# Mutating a minibinder against a hemerythrin-like protein

The target is an archaeal hemerythrin-like domain-containing protein.

Target sequence: MVEMGEITLAMLRHHQIVNKNLLDLEKVSEEDTYKIVKFFNIFKWNLNKHIFVEEENIFPVADRKNKTELKQLQNLLNDHRDIQKIIDNLDDEILDYRKPNTTILKELLFAHEEREIRSFYPLLDERLSDEKKKDVLEKLKDIKLK

Starting binder sequence: MSEKEELVESMIKQAKIILEIMAKNGLDPEDIGDFLLTLILRAIKSDDIEEVKRLKEKMEDILKNLEEEVEKN

Predicted starting complex, target first:
Amino acid sequence: MVEMGEITLAMLRHHQIVNKNLLDLEKVSEEDTYKIVKFFNIFKWNLNKHIFVEEENIFPVADRKNKTELKQLQNLLNDHRDIQKIIDNLDDEILDYRKPNTTILKELLFAHEEREIRSFYPLLDERLSDEKKKDVLEKLKDIKLK
Amino acid sequence: MSEKEELVESMIKQAKIILEIMAKNGLDPEDIGDFLLTLILRAIKSDDIEEVKRLKEKMEDILKNLEEEVEKN
């Protein structure tokens, strides 16, 4: 097994929770409005907290003078905006229809997570000092997923 | 009382019952409470009686599904 850096591992754990929430929602019967709403709300809450953690506590440590980190950061921020727009549309679908179609959201989210885990976060783990990584990780403890 | 007002009043009663069942069964009202309020507010603002009926039906579905969920215990 490849050894993961501390930031990468912490965010992989967030991804596992958020992804499980989305996959659980996909499995809910379209006739079970209670579970659809419940699971969507849990997914949305966890995803929003995860995005908040990234944008407030992790992305600011990116080296904007490093072309690779800057380009990846810009793409990740664009992904976050696209994801949030899709979530807003899914809110409307739940009000108008029985079950939201999450296919496009899942494809975007999983591709976005892949870029974070395989590229952006390993770059941060390699570049940042142990002290800086500990500072980032300590800030993450204040923000918990459900 | 108009048909719309009767439908909205029924939705409010159903939302109270939903939250009461959740509380009695240790379920977190945050799982669904904002959605229940959204249904009621959208019904209040709607000029389309068929939309209000559809929103009430969705509230009824939630209650039925919740009752089935807690019955499994």
């Amino acid at each position: 097994m490849v050894e993961m850096g501390e930031i990468t591992l912490a965010m992989l754990r967030h991804h596992q929770i958020v992804n499980k929430n989305l996959l659980d929602l996909e499995k809910v019967s379209e006739e079970d409005t209670y579970k659809i709403v419940k699971f969507f709300n849990i997914f949305k809450w966890n995803l929003n907290k995860h995005i908040f953690v990234e944008e407030e506590n992790i992305f600011p440590v990116a080296d904007r003078k490093n072309k690779t980190e800057l380009k990846q950061l810009q793409n990740l921020l664009n992904d976050h905006r696209d994801i949030q727009k899709i979530i807003d549309n899914l809110d409307d679908e739940i009000l108008d229809y029985r079950k939201p179609n999450t296919t496009i959201l899942k494809e975007l989210l999983f591709a976005h997570e892949e870029r974070e885990i395989r590229s952006f976060y390993p770059l941060l783990d390699e570049r940042l000092s142990d002290e800086k990584k500990k500072d980032v990780l300590e800030k993450l403890k204040d923000i918990k997923l459900k | 009382m108009s048909e719309k007002e009767e439908l909205v009043e029924s939705m409010i009663k159903q939302a109270k019952i939903i939250l009461e069942i959740m509380a009695k069964n240790g379920l977190d009202p945050e799982d669904i409470g904002d959605f229940l309020l959204t249904l009621i507010l959208r019904a209040i603002k709607s000029d389309d009686i068929e939309e209000v009926k559809r929103l009430k039906e969705k509230m009824e579905d939630i209650l039925k599904n919740l009752e089935e969920e807690v019955e499994k215990n």

Every structure and binding effect described here is computed rather than measured.

## L27P

The first candidate carries L27P in a binder loop and scores far below the starting design. L27 only grazes target Y34, yet with proline the model finds no reliable binding mode. So small a contact hardly explains the result. Proline restricts the backbone and may distort the loop that positions the neighboring helices. The starting design remains the incumbent.

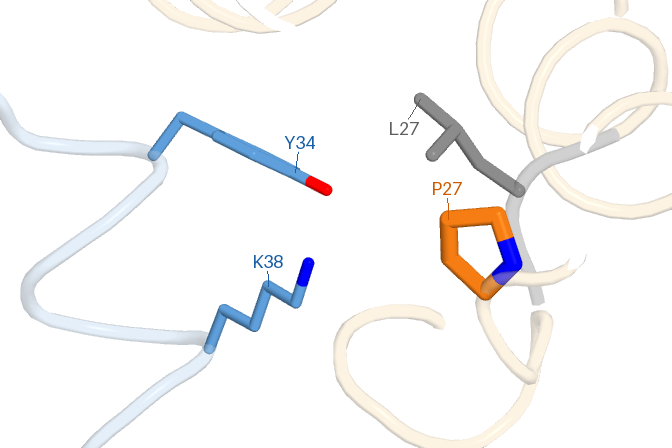
L27P beside target Y34 and K38, with the old side chain in gray, the new one in orange and target residues in blue. Only one of the repeated predictions is pictured each time, with dashes for its possible hydrogen bonds; the text follows the consensus of the predictions, so the two can differ.

## F35A and L39D

Together, F35A and L39D in binder helix 2 are predicted to be harmful, and neither is kept. In the incumbent, F35 rests against target V37, I94 and L95, while L39 brushes target L95. The candidate cannot be placed with confidence. Alanine removes the ring covering this hydrophobic patch, and aspartate brings a charge to its edge, so either could be responsible.

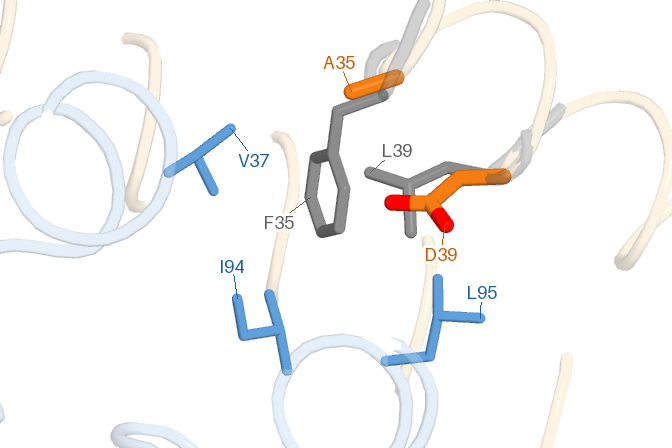
F35A and L39D, overlaid on the earlier design's pose, with target V37, I94 and L95.

## D31N and R42I

With D31N and R42I, both in helix 2, the binder is predicted to bind far more weakly. D31 lies against target K38, forms a salt bridge with it, and makes a backbone hydrogen bond to target N41. R42 leans on target L95 and pairs with target D96. Neutral replacements can form neither salt bridge, which may explain why no convincing complex emerges, although their separate costs are unknown. The incumbent stands.

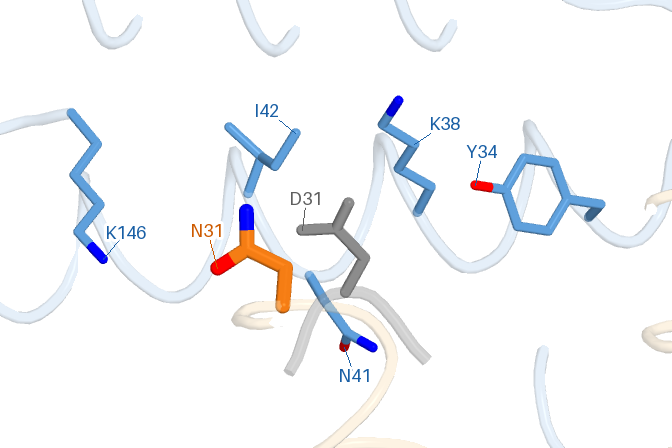
D31N with target Y34, K38, N41, I42 and K146.

## K58Q

K58Q, in helix 3, scores above the starting design. The lysine contacts target T33 and L95 and hydrogen bonds to the target backbone at I94 and Y97. Glutamine keeps the bond to I94 and settles against Y97.

New interactions also appear elsewhere: binder D31 pairs with target K146, binder R54 bonds to the backbone of target L95, and binder D61 bonds to target Y97. The shorter, neutral side chain may let the whole interface seat more comfortably. This candidate becomes the incumbent.

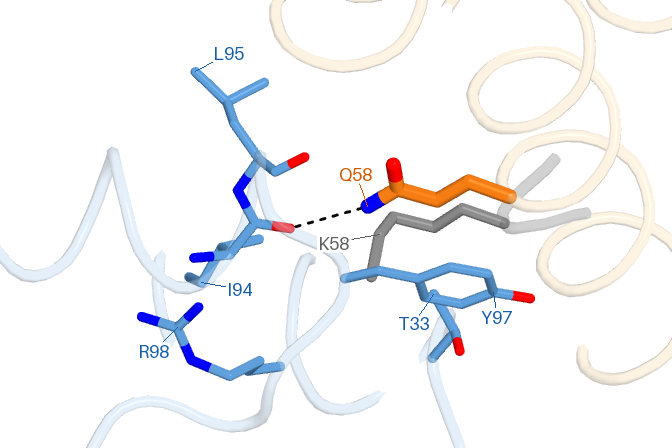
K58Q among target T33, I94, L95, Y97 and R98.

## I62W

The helix 3 mutation I62W makes the design far less likely to bind, by the model. I62 fits against target T33 and Y34, whereas the tryptophan variant has no dependable docked structure. The large indole ring probably lacks room between the helices, and isoleucine is retained.

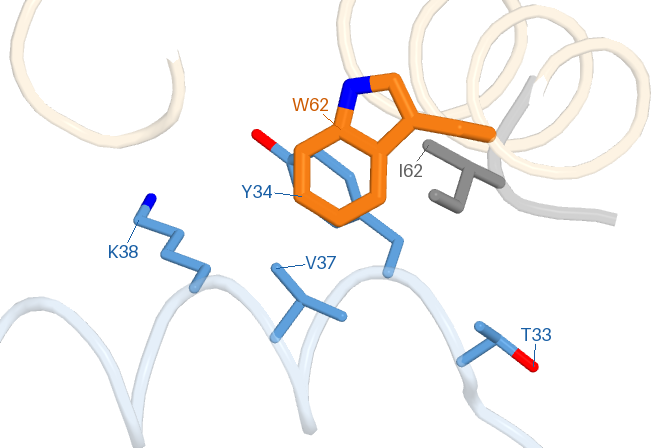
I62W near target T33, Y34, V37 and K38.

## D31G and I32F

A candidate combining D31G and I32F in helix 2 is predicted to bind much worse and is discarded. D31 now forms salt bridges with target K38 and K146, and I32 nestles against target Y34 and V37. The model does not settle on a complex for the variant. Glycine gives up the charge and tends to loosen helices, while phenylalanine may crowd a site that suits a smaller side chain.

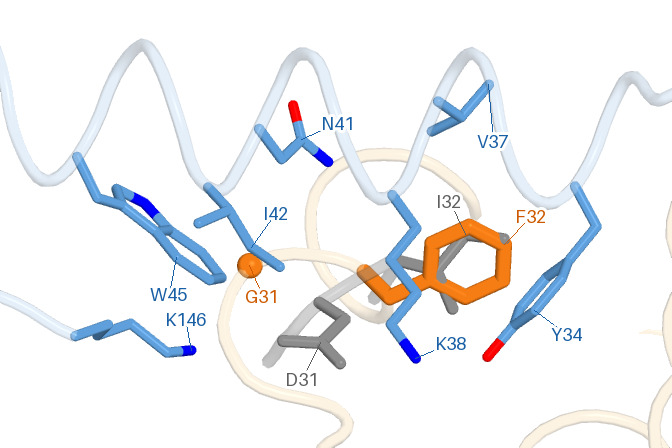
D31G and I32F, superimposed on the earlier design's pose, with target residues including Y34, V37, K38 and K146.

## V8I

V8I, in helix 1, is predicted to be harmless, scoring about level with the incumbent. Neither valine nor isoleucine makes lasting contact with the target. A salt bridge between binder R42 and target D96 reappears but brings no clear advantage, so V8 stays.

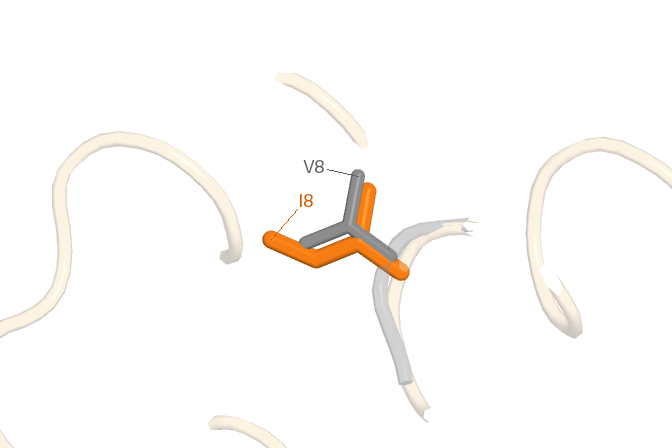
V8I, with no target residue near enough to draw.

## D31L and I32E

The helix 2 pair D31L and I32E scores far below the incumbent and is dropped. Leucine cannot replace the salt bridges from D31 to target K38 and K146, and glutamate puts a charge where I32 meets target Y34 and V37. The variant's placement is too uncertain to give contacts. Because the binder's net charge is unchanged, the result suggests that it matters which position holds the acid and which the hydrophobic group.

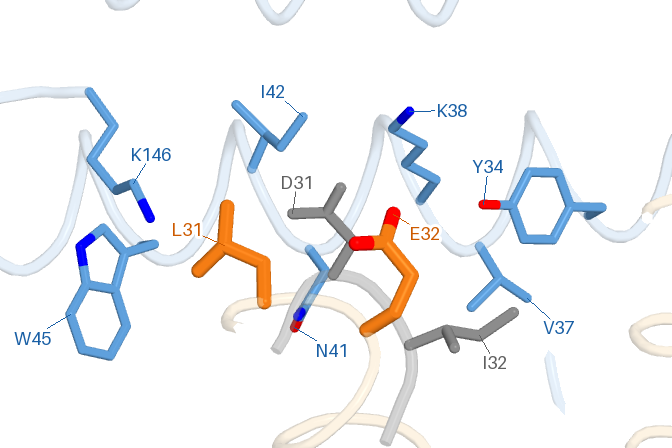
D31L and I32E with nearby target residues, including Y34, V37, K38 and K146.

## L39Y and R42I

Introducing L39Y and R42I into helix 2 is predicted to weaken binding. Y39 presses more fully on target L95 than leucine does, and I42 preserves the arginine's contact with that residue. Binder F35, however, leaves target L95 and picks up target F40 and N41, while binder I32 gains target K38. The new side chains may displace F35 from a more favorable seat. Neither is carried forward.

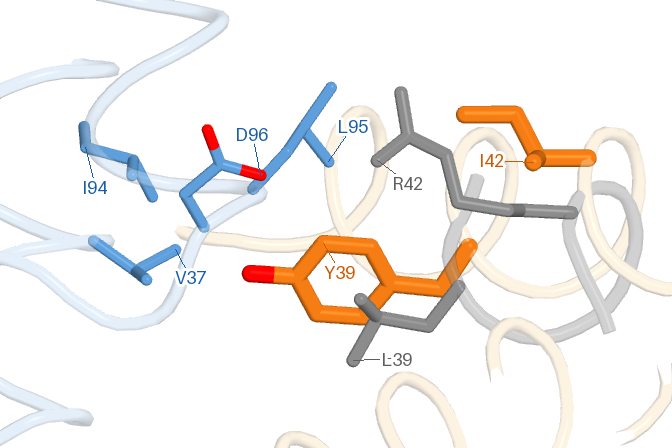
L39Y and R42I with target V37, I94, L95 and D96.

## E30I and I62V

E30I in helix 2 and I62V in helix 3 give a candidate that scores below the incumbent. E30 has no persistent partner on the target, whereas I30 reaches target W45. V62 still meets target T33 and Y34, so the contacts alone do not explain the decline. Valine may fill its space less completely, or losing the glutamate may carry a cost. The incumbent is unchanged.

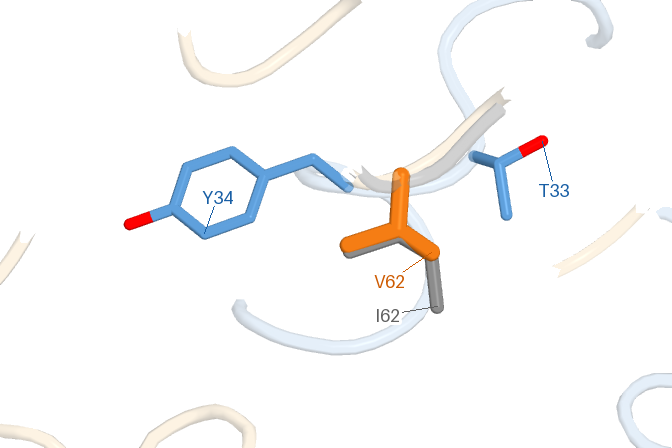
I62V beside target T33 and Y34.

## T38V and R54Y

The combination of T38V in helix 2 and R54Y in helix 3 is predicted to bind worse and is set aside. Valine maintains the threonine's contact with target L95. Tyrosine loses the arginine's hydrogen bond to the L95 backbone and only skims target Y97.

The bonds from binder Q58 to target I94 and from binder D61 to target Y97 also vanish, as does the contact between binder I32 and target Y34. This wider loosening is a plausible cause, though it cannot be assigned to either mutation alone.

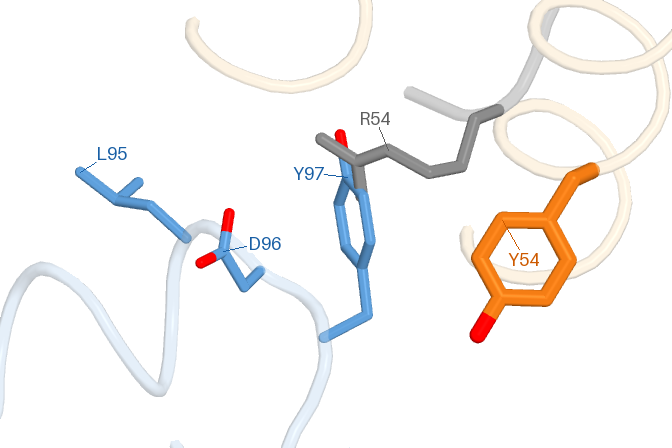
R54Y with target L95, D96 and Y97.

## L39Q and E69D

By the model, L39Q in helix 2 with E69D in helix 3 makes binding less likely. In place of leucine's light touch on target L95, Q39 bonds to that residue's backbone and lies against target Y97. D69 preserves the salt bridge to target K35.

Elsewhere, binder R42 gains polar contacts with target L95 and D96, and binder N65 trades the backbone of target T33 for that of E31. Binder R54 and Q58 lose their bonds to the target backbone. The gains apparently do not repay the losses, and both mutations are left behind.

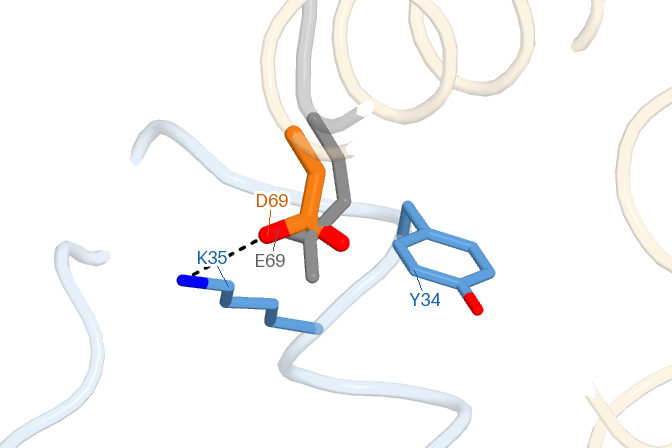
E69D near target Y34 and K35.

## L27E and D61V

Pairing the loop mutation L27E with D61V in helix 3 is predicted to be harmful. E27 replaces faint contacts to target Y34 and K38 with a salt bridge to K38. V61 gives up the aspartate's hydrogen bond and packing with target Y97 and scarcely reaches target E31 and T33. Binder E69 also loses its salt bridge to target K35. These losses along helix 3 may outweigh the new ion pair, and the incumbent holds.

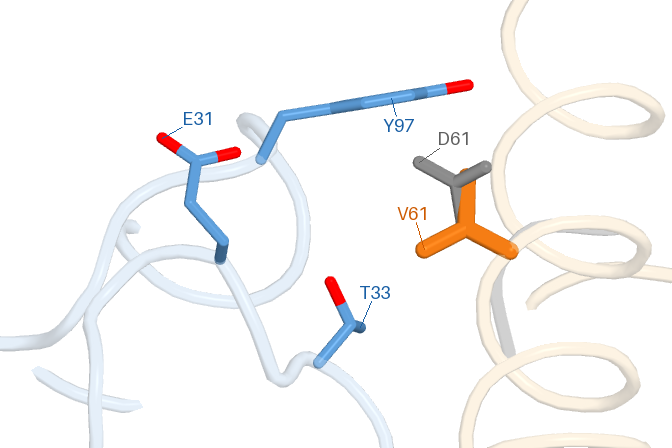
D61V with target E31, T33 and Y97.

## I32L and L55K

With I32L in helix 2 and L55K in helix 3, the binder is predicted to bind more tightly. L32 keeps the isoleucine's contacts with target Y34 and V37 and extends to K38. L55 has no stable contact with the target, but K55 bonds to the backbone of target L95 and forms a salt bridge with target D96.

Binder L39 now sits firmly on target L95, and binder R42 pairs with target D92. In exchange, binder R54 loses its bond to L95, binder D28 loses a salt bridge to target K146, and binder E51 approaches the similarly charged D96. A closer hydrophobic fit and the new charge pairing could each contribute. Both mutations join K58Q in the incumbent.

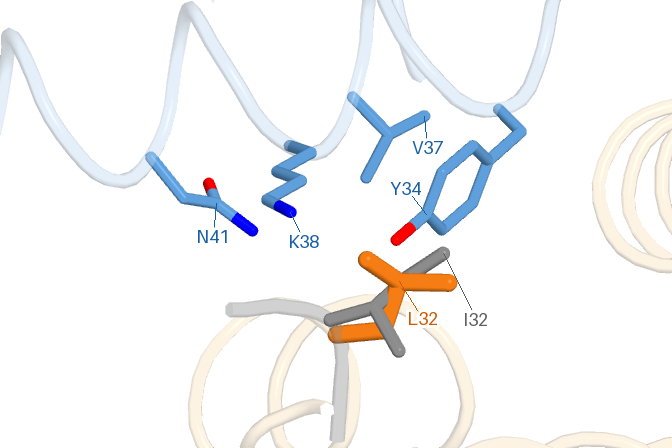
I32L among target Y34, V37, K38 and N41.

## K45E and E67K

The charge reversals K45E in helix 2 and E67K in helix 3 are predicted to be helpful together. Neither position engages the target steadily before or after, so the contacts offer no explanation. An effect on the binder's own fold or on longer-range electrostatics is possible. The incumbent takes on both mutations.

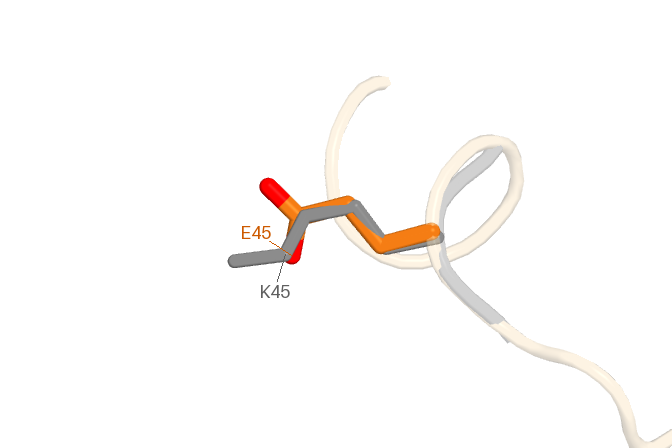
K45E, with no target residue within drawing range.

## L66W

L66W, in helix 3, is predicted to bind far worse and is not adopted. L66 lies against target Y34, and with tryptophan there the model yields no trustworthy arrangement of the chains. As at binder position 62, one helical turn away, excess bulk beside Y34 is the likely difficulty.

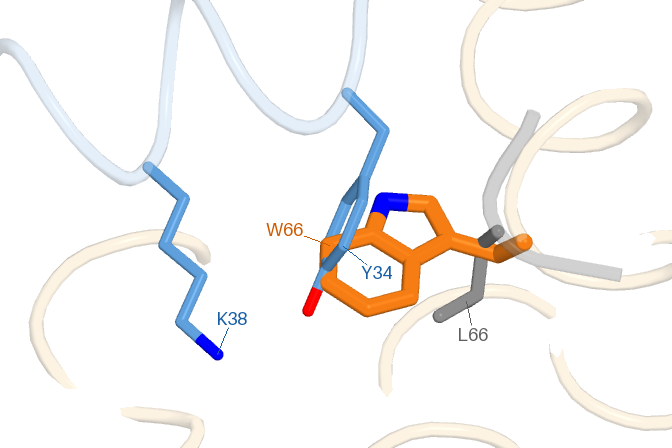
L66W, overlaid on the earlier design's pose, with target Y34 and K38.

## The design with I32L, K45E, L55K, K58Q and E67K

The best design overall carries these five mutations. It scores far above the starting design, and its interface is predicted with confidence.

Final binder sequence: MSEKEELVESMIKQAKIILEIMAKNGLDPEDLGDFLLTLILRAIESDDIEEVKRKKEQMEDILKNLKEEVEKN

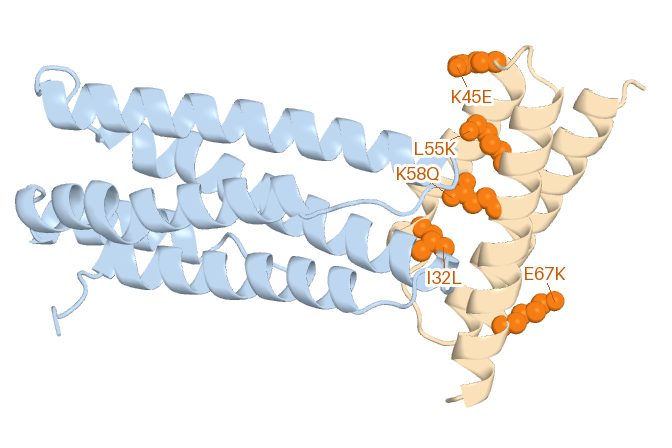
The final complex, with the target in pale blue, the binder in pale orange and side chains that differ from the start as orange spheres.

## What this target wants from a binder

The predictions favor hydrophobic side chains from helices 2 and 3 over two neighboring target patches. Binder L32, I62 and L66 surround target Y34, where medium-sized aliphatic residues appear to fit best. The aromatic ring of binder F35 spans target V37, I94 and L95, with binder T38, L39 and R42 adding cover on L95.

Around this core, the model favors complementary polar groups. Acidic binder residues at 31 and 69 face target lysines K38, K146 and K35, while basic ones at 42 and 55 meet target D92 and D96. Glutamine is preferred to lysine at binder position 58, where it bonds to the backbone of target I94. Binder D61 and N65 add hydrogen bonds to target Y97 and the T33 backbone. Away from the interface, binder E45 and K67 are favored as a pair.

The predictions argue most directly against proline at binder position 27 and tryptophan at 62 or 66. With less certainty, because the mutations come in pairs, they also disfavor removing the acid at 31 or the ring at 35, placing an acid at 32 or 39, and gaining peripheral contacts at the expense of the hydrogen bonds to target I94, L95 and Y97.